# Side-chain changes in an antibody Fv against an Ltp-like domain

The target is the putative host cell surface-exposed lipoprotein Ltp-like HTH region domain-containing protein from Bacillota.

Target sequence: MIKGQQYAERMYMSERGVYDQLVSEYGENFPEEAAQYAIENIKADYNKNALEKAKTYQSRMSMSRDSIWEQLVSEHGENFTEEQANFALENLPN

Starting Fv, numbered sequentially along each chain: VH: EVQLVQSGAEVKKPGASVKVSCKASGYTKNGNSYHWVRQAPGQGLEWIGGILLTVRSTVYRRKFQGRVTMTADTSTSTVYMELSSLRSEDTAVYYCARDIHAAGQLVWGQGTLVTVSS VL: DVQVTQSPSSLSASVGDRVTITCRSSQSLDEDYALYTFSWYLHKPGKAPQLLIYEVSNRASGVPDRFSGSGSGTDFTLTISSLQPEDFATYYCMQIDLLIITFGQGTKVEIK

Folding the sequences together gives this model.
């Protein structure tokens, strides 16, 4: 529980990203039921998280807005929802 | 079980290039960033650069800009690092590493010794 | 470019000693963890680096309780509360910011 909340708040992870980190054998290695319970009880602003990730990709990687969007929504990337990635791009400074 | 398996040791002459491969096996969903790190004899760990697999965006340490190229083949889960214009100081063990969520939890390959000698 | 300065470069210690290794980043870690954090690795000759601490203070799976990490802002610390024979190795801190990695110079811990 505490680790899931920390990933969401401190690492700006997506909800699915937090789940994957909790169940991964290279992460916390929790049972799927425990990880699902954890993400259902997390209080986080995943739109804000997507925006913070987008800002970092823009500033650290000089990525185009299209590449940022793709990285944000990819299940092998950040795994945000399309709505969350759209919010991020709408609010990303130039 | 996740493993990163690197290509075998290389012996090269100054001025040549080397291409080292790193194949991931054992899972498909975690992490999409790969890094190359080297250690020369008597030296510390030195980051060379990284690649985001999904979008193939790369960042190289400034020291290596212009001599290093990182590529990926997502169909085989393999990343490559090519270092050109080799010098004797490029003699090192080269590691690939995979970051599974950008949390600093790297999974490392076994290392590839590259020897540059005349 | 971010610089990470690790100290000491080497130390000699006996089994049972408390060992402290520090890293200082030229870039401050703000309260929101601006998508970067510190990790600590153990490295022995002929082996790949082994993760000890991730996200500043979290022990990796299988890492003994004698290893702990702490820090914030620019200053980060690895502590070994009671050094064991298997702990003689070189230790590296690592800052990761998305795709950019910066290692400290390393601290070689040698038997006294």
């Amino acid at each position: 529980m505490i680790k899931g909340q920390q990933y969401a708040e401190r690492m700006y992870m997506s909800e699915r990203g937090v789940y994957d980190q909790l169940v991964s054998e290279y992460g916390e290695n929790f049972p799927e039921e425990a990880a699902q319970y954890a993400i259902e009880n997390i209080k986080a602003d995943y739109n804000k998280n997507a925006l913070e990730k987008a800002k970092t990709y823009q500033s650290r990687m000089s990525m185009s807005r299209d590449s940022i969007w793709e990285q944000l929504v990819s299940e092998h990337g950040e795994n945000f929802t399309e709505e969350q990635a759209n919010f991020a791009l709408e609010n990303l400074p130039n | 079980e996740v493993q990163l398996v690197q290509s075998g040791a290389e012996v090269k002459k100054p001025g040549a290039s080397v291409k080292v491969s790193c194949k991931a096996s054992g899972y498909t969903k975690n992490g999409n960033s790969y890094h190359w790190v080297r250690q020369a004899p008597g030296q510390g760990l030195e980051w060379i650069g990284g690649i985001l697999l999904t979008v193939r965006s790369t960042v190289y340490r400034r020291k290596f800009q212009g001599r290093v190229t990182m590529t990926a083949d997502t169909s085989t889960s393999t990343v490559y690092m090519e270092l050109s214009s080799l010098r004797s100081e490029d003699t090192a063990v080269y590691y690939c590493a995979r970051d599974i969520h950008a949390a600093g939890q790297l999974v490392w390959g076994q290392g590839t010794l590259v020897t540059v000698s005349s | 470019d971010v610089q990470v300065t690790q100290s000491p470069s080497s130390l000699s210690a006996s089994v049972g000693d408390r060992v402290t290794i520090t890293c200082r980043s030229s870039q401050s870690l703000d309260e929101d963890y601006a998508l970067y954090t510190f990790s600590w690795y153990l490295h022995k000759p002929g082996k790949a680096p082994q993760l000890l601490i991730y996200e500043v203070s979290n022990r990796a799976s299988g890492v003994p309780d004698r290893f702990s990490g702490s820090g914030s802002g620019t200053d980060f610390t690895l502590t070994i509360s009671s050094l064991q024979p298997e702990d003689f190795a070189t230790y590296y801190c690592m800052q990761i910011d998305l795709l950019i990695i910066t290692f400290g110079q390393g601290t070689k811990v040698e038997i006294k």

All structures and binding effects described here, however plausible, are computed rather than measured.

## VH CDR3 and VL CDR1

Introducing VH His101Phe and VL Asp32Ser is predicted to leave binding intact. Phenylalanine gives up histidine's hydrogen bond to target Gln21 and shifts from target Met13 and Asp20 toward Ser24, Tyr26 and Gly27, apparently an even trade. VL Asp32 has only faint contacts to lose. The template, meaning the best design so far and the basis for the next, remains the starting Fv.

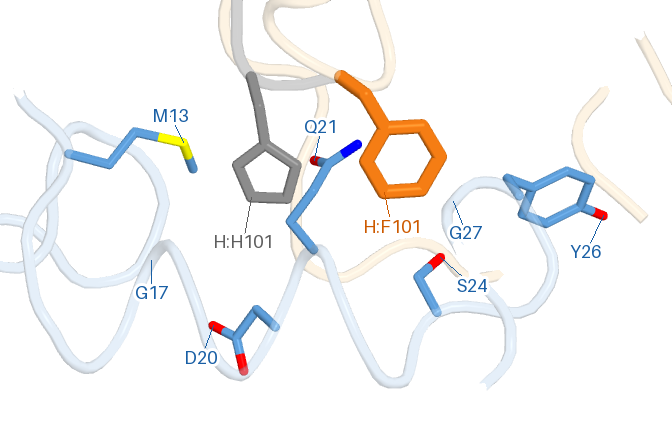
VH His101Phe, with the old side chain in gray, the new in orange, and target residues including Gln21 and Tyr26 in blue. Dashes in these pictures mark polar contacts in a single prediction; the text counts only contacts that most of the models share.

When VL Tyr33Asp and Leu35Gly are modeled, the complex is essentially unaffected. Position 33 only grazes the target in either form. Glycine loses leucine's contacts with target Tyr12 and Thr56, which suggests that they contribute little. Changes that merely tie with the template are not kept.

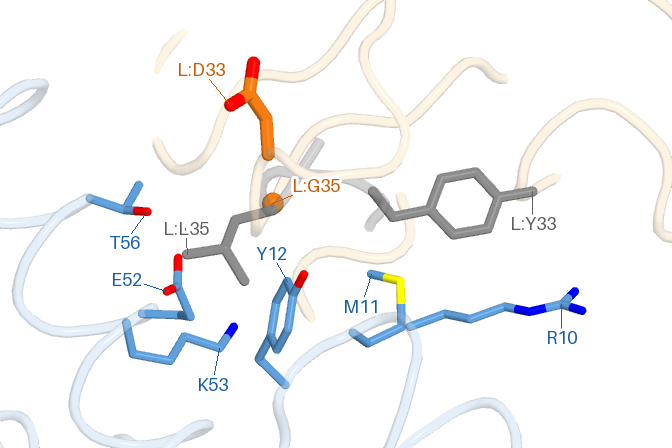
VL Tyr33Asp and Leu35Gly near target Arg10, Tyr12 and Thr56.

## VH CDR2 and the contacts around target Tyr26

With VH Thr54His, the modeled complex seems about as tightly bound. Threonine skims the target from Glu70 to Gly77, and histidine likewise only brushes Glu70 and Ser74.

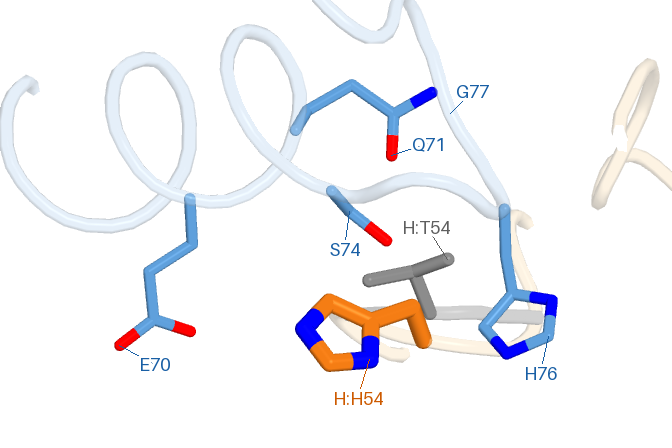
VH Thr54His beside target Glu70, Ser74 and His76.

In this binder, VH Thr54Val with VH Ile100Val boosts predicted binding, and the design becomes the template. Val54 replaces a hydroxyl with a methyl group and turns glancing contacts into steady packing against target Glu70, Ser74 and His76. Neighboring VH Val55 also reaches target Ser67, while position 100 stays against target Tyr26. A small nonpolar group at 54 plausibly suits the carbon atoms of that patch, although neither change is tested alone.

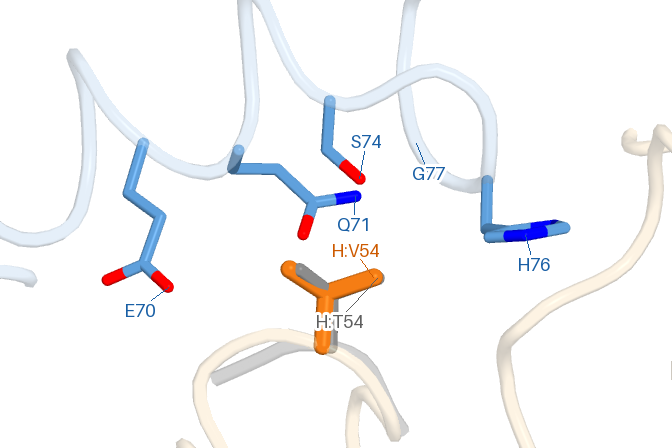
VH Thr54Val beside target Glu70, Ser74 and His76.

In models of the complex, the VH Val55Ile variant binds less favorably than the template. Valine rests against target Ser67, Glu70 and Gln71. Isoleucine keeps only Glu70 of these and adds Met63, while several VH CDR1 contacts rearrange. One extra carbon may be too much against this helix, and valine stays.

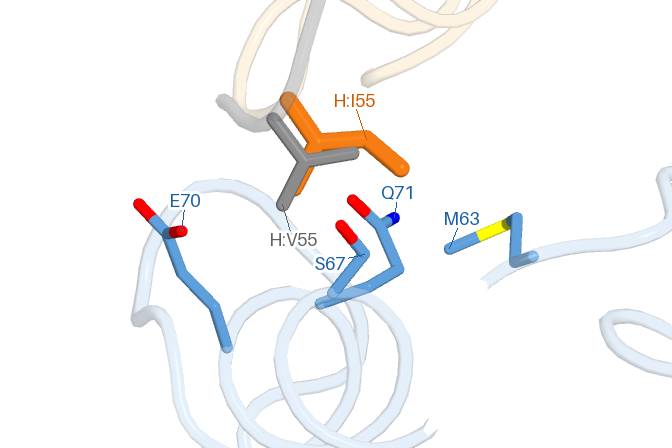
VH Val55Ile among target Met63, Ser67, Glu70 and Gln71.

For VH Val107Leu, the predicted verdict is steady binding. This framework position loses its contact with target Tyr26, and VH Asn32 lets go of target His76. New contacts, VH Asn30 with target Asp20 and VL Tyr36 with target Met11, may compensate.

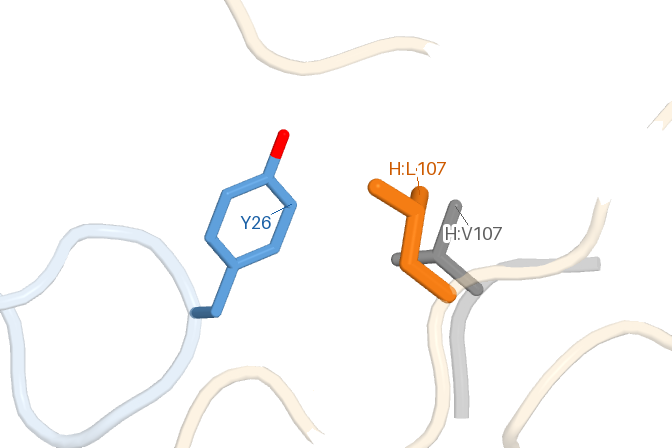
VH Val107Leu near target Tyr26.

## VH CDR1 and CDR3

Introducing VH Thr28Ser and Thr58Ser is expected to leave binding much as it is. With or without their methyl groups, these residues make only slight contact with target His76 and Met61, respectively.

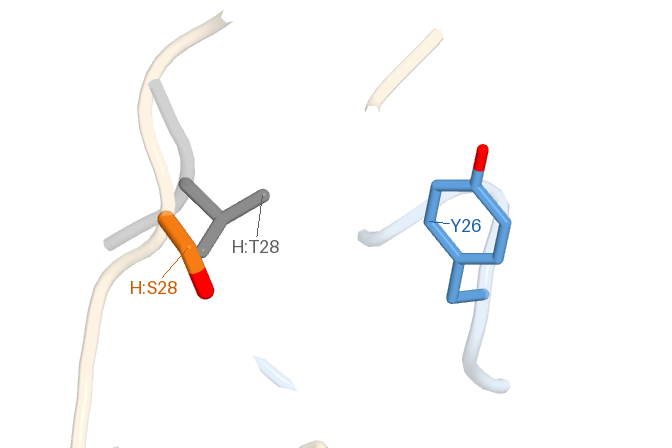
VH Thr28Ser shown with target Tyr26.

When VH His101Tyr and VL Ile100Val are modeled, the stability of the complex hardly changes. Tyrosine exchanges the hydrogen bond to target Gln21 for bonds to the backbone of target Tyr26 and Gly27. VL position 100 loses a faint contact with target Arg60, and VL Glu55 gains a salt bridge to target Lys3. New polar bonds need not bring a net gain.

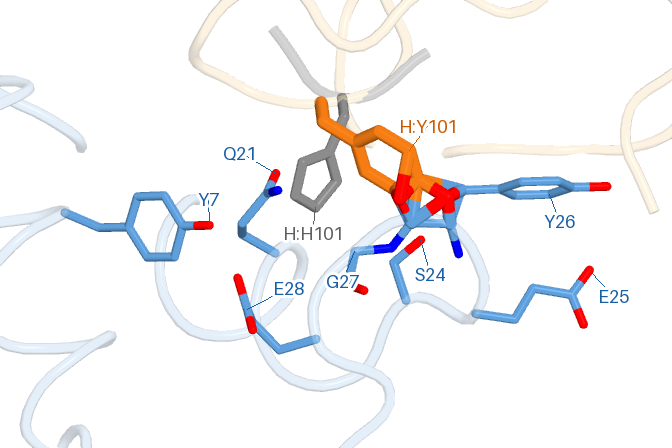
VH His101Tyr beside target Gln21, Tyr26 and Gly27.

With VH Asn32Ile and VL Ser61Arg, the predicted complex seems about as tight as before. The isoleucine side chain cannot keep asparagine's hydrogen bond to the backbone of target His76 and lies against Gly77 instead. Arginine reaches target Asn29, where serine had no lasting contact, so gains and losses may cancel.

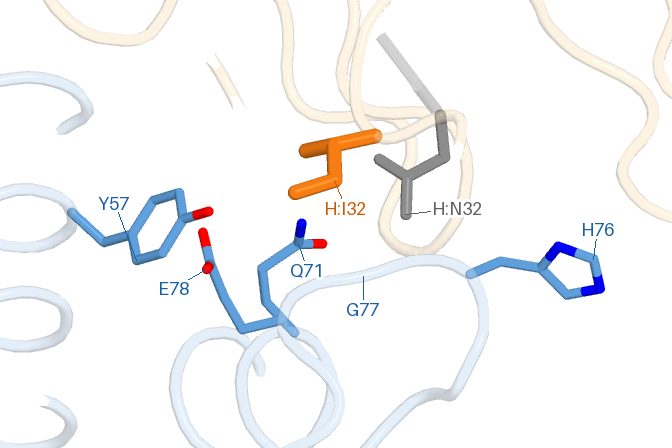
VH Asn32Ile near target His76 and Gly77.

In this binder, VH His101Asp with VL Tyr36Ile sharply reduces predicted binding. In the template, His101 meets target Gln21, Ser24 and Tyr26, while VL Tyr36 has no steady partner. The variant cannot be placed reliably on the target, so contacts cannot explain the loss. Repulsion between aspartate and nearby target Glu25 and Glu28 is possible, but the VL change may also be responsible.

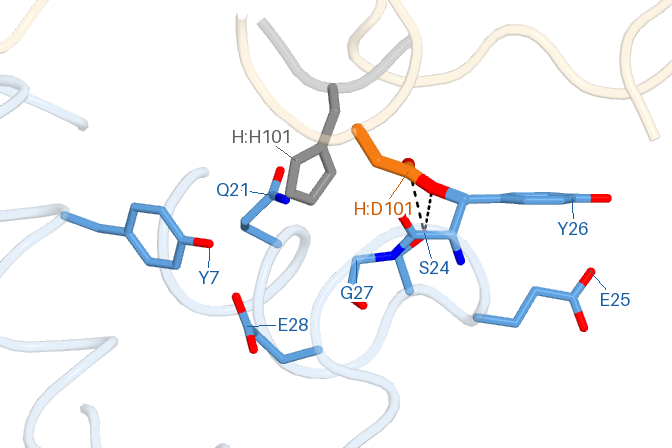
VH His101Asp shown with target Gln21, Glu25, Tyr26 and Glu28.

In the computed complex, the VH His101Gly variant binds more favorably than the template and replaces it. Glycine gives up histidine's packing and hydrogen bond, keeping only a light touch on target Gln21. Meanwhile VH Asn30 gains contact with target Asp20, and VH Asn32 reaches target Gly77 and moves its hydrogen bond from target His76 to Gln71. Less bulk or greater backbone freedom at 101 may let the neighboring loop settle better.

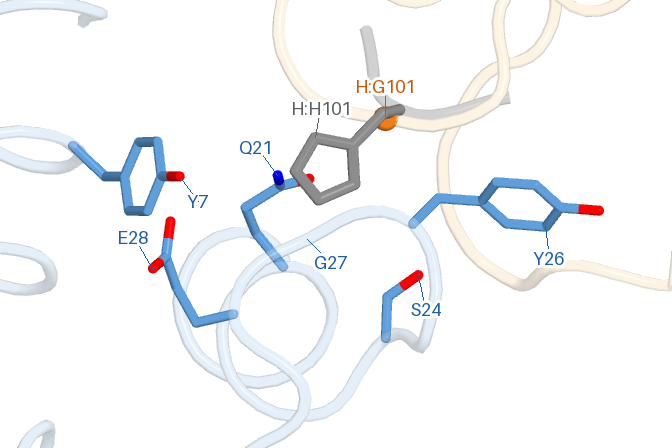
VH His101Gly beside target Gln21, Ser24 and Tyr26.

## The CDR1 loops and VH CDR2

For VH Asn32Leu with VL Leu35Asp, the computed verdict is little change in binding. Leu32 retains target Gly77 but loses His76 and the hydrogen bond to Gln71, and Asp35 loses leucine's contact with target Thr56. These interactions appear dispensable.

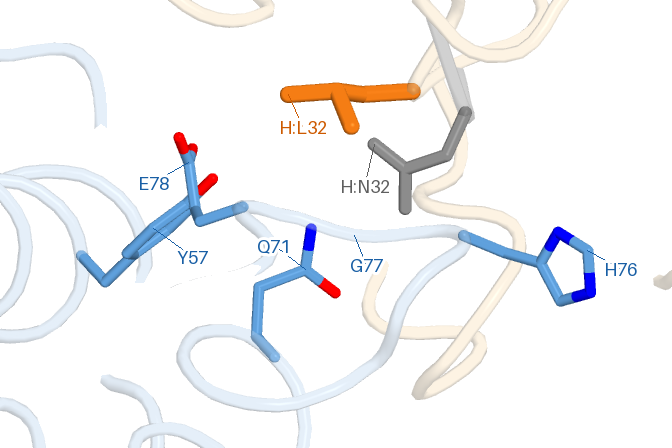
VH Asn32Leu near target Gln71, His76 and Gly77.

Introducing VL Ala34Gly is predicted to preserve binding. The hydrogen bond to target Arg10 runs from backbone to backbone and survives removal of the methyl group.

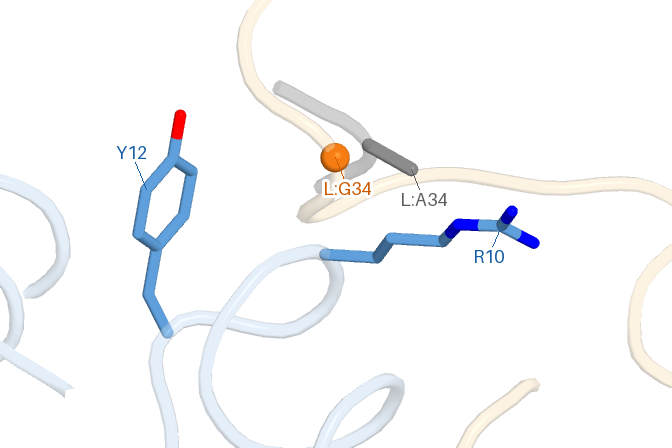
VL Ala34Gly beside target Arg10 and Tyr12.

When VH Lys29Arg is modeled, the complex is about as stable as before. Arginine keeps contact with target Asp20, reaches Val23 and forms a salt bridge with Glu32. Like lysine, however, it holds a positive charge near target Arg16. The contacts do not show why its additions bring no benefit.

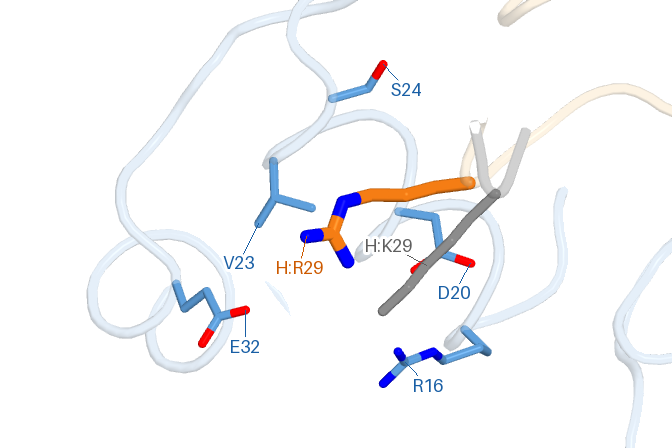
VH Lys29Arg among target Arg16, Asp20, Val23 and Glu32.

With VH Val55Tyr, the modeled complex seems far more loosely bound. Tyrosine hydrogen-bonds to target Ser67 and still meets Glu70, but it loses Gln71, as does VH Asn32. Both larger residues tried at 55 forfeit target Gln71, suggesting a fit that depends on valine's compact shape.

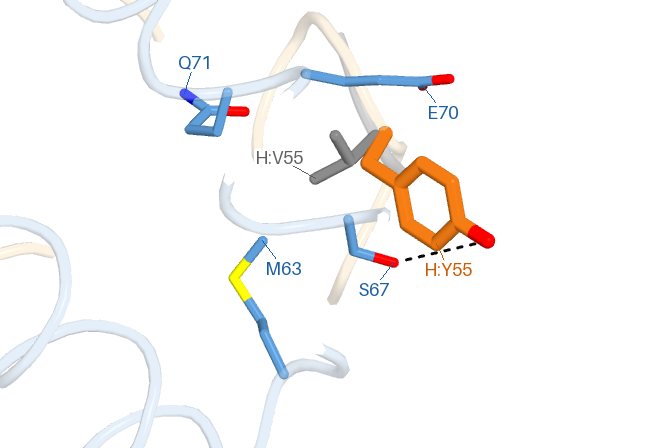
VH Val55Tyr against target Ser67, Glu70 and Gln71.

In this binder, VH Asn30Tyr with VH Arg56Gly does not appreciably alter predicted binding. Position 30 trades packing against target Asp20 for a marginal contact with target Gly77. Position 56 has no steady partner in either form.

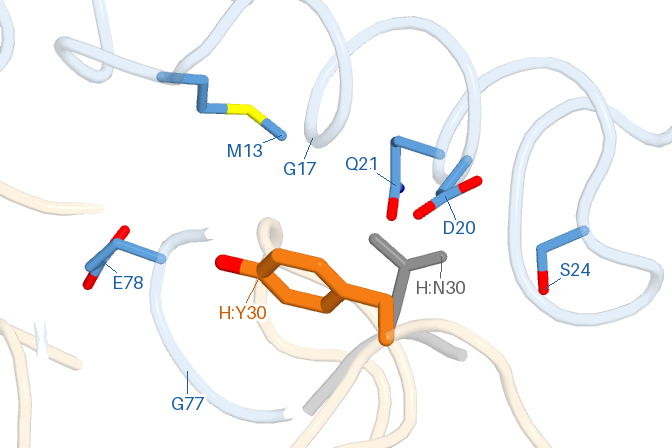
VH Asn30Tyr near target Asp20, Gln21 and Gly77.

## VL CDR3 and target Arg60

In models of the complex, the variant with VH Tyr34Met and VL Ile100Phe binds more favorably than the template, and both changes are carried forward. Phenylalanine lies against target Arg60, which isoleucine did not steadily reach, and aromatic rings generally suit arginine's flat, charged group. Elsewhere, VL Asp32 gains a salt bridge to target Arg10 as VL Ala34 loses its backbone bond there, and VH Val59 meets target Met61. VH position 34 has no steady target contact before or after, but it could act indirectly, so the credit cannot be assigned.

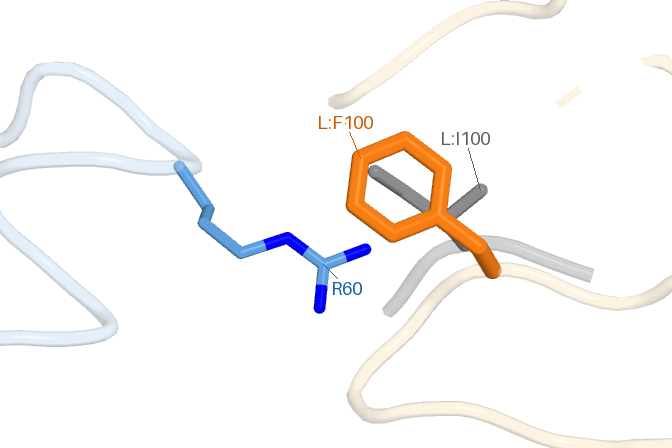
VL Ile100Phe beside target Arg60.

For VH Ala102Glu with VL Leu98Gln, the predicted verdict is much weaker binding. In the template, Ala102 nestles among target Tyr7, Met13 and Gln21, with its backbone hydrogen-bonded to Gln21, and Leu98 rests against target Thr56, Arg60 and Met61. The variant has no dependable bound structure. Crowding a charge into alanine's place or making the leucine site polar could each be costly.

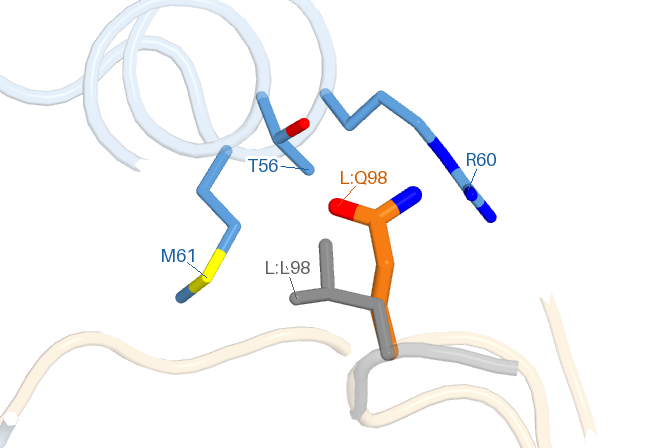
VL Leu98Gln, overlaid on the template's pose, with target Thr56, Arg60 and Met61.

## The whole interface

The best design carries VH Tyr34Met, Thr54Val, Ile100Val and His101Gly together with VL Ile100Phe. Its interface is confidently modeled, and it is predicted to bind far better than the starting Fv.

Final sequence: VH: EVQLVQSGAEVKKPGASVKVSCKASGYTKNGNSMHWVRQAPGQGLEWIGGILLVVRSTVYRRKFQGRVTMTADTSTSTVYMELSSLRSEDTAVYYCARDVGAAGQLVWGQGTLVTVSS VL: DVQVTQSPSSLSASVGDRVTITCRSSQSLDEDYALYTFSWYLHKPGKAPQLLIYEVSNRASGVPDRFSGSGSGTDFTLTISSLQPEDFATYYCMQIDLLFITFGQGTKVEIK

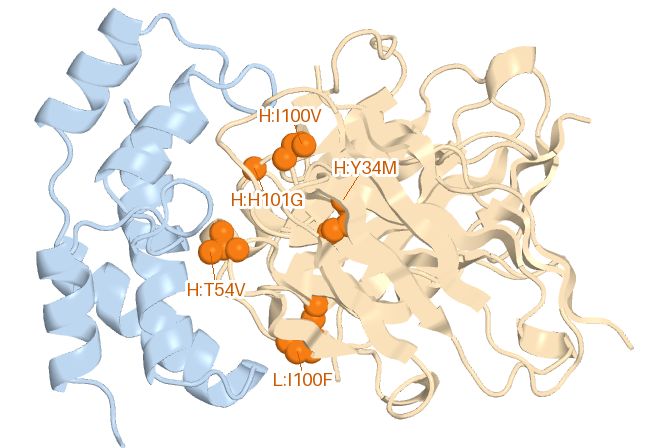
The final complex, with the target in pale blue, the binder in pale orange and side chains that differ from the start as orange spheres.

The predictions favor nonpolar side chains along the target surface from Thr56 to His76. VH Leu52, Val54, Val55 and Val59 and VL Leu98 and Leu99 supply this packing, while target Arg60 receives both an acid, VL Asp97, and a ring, VL Phe100.

Around target Gln21 they favor small residues, with glycine at VH 101 beside alanine at 102. VH Val2, Val100 and Val107 gather around target Tyr26, and the acidic VL Asp32 and Glu55 pair with target Arg10 and Lys3.

They argue against enlarging VH Val55. They also caution against acids at VH 101 or 102, isoleucine at VL 36 and glutamine at VL 98, although each appears only in a paired change. Overall, predicted binding to this target seems to depend more on fit than on an added hydrogen bond or salt bridge.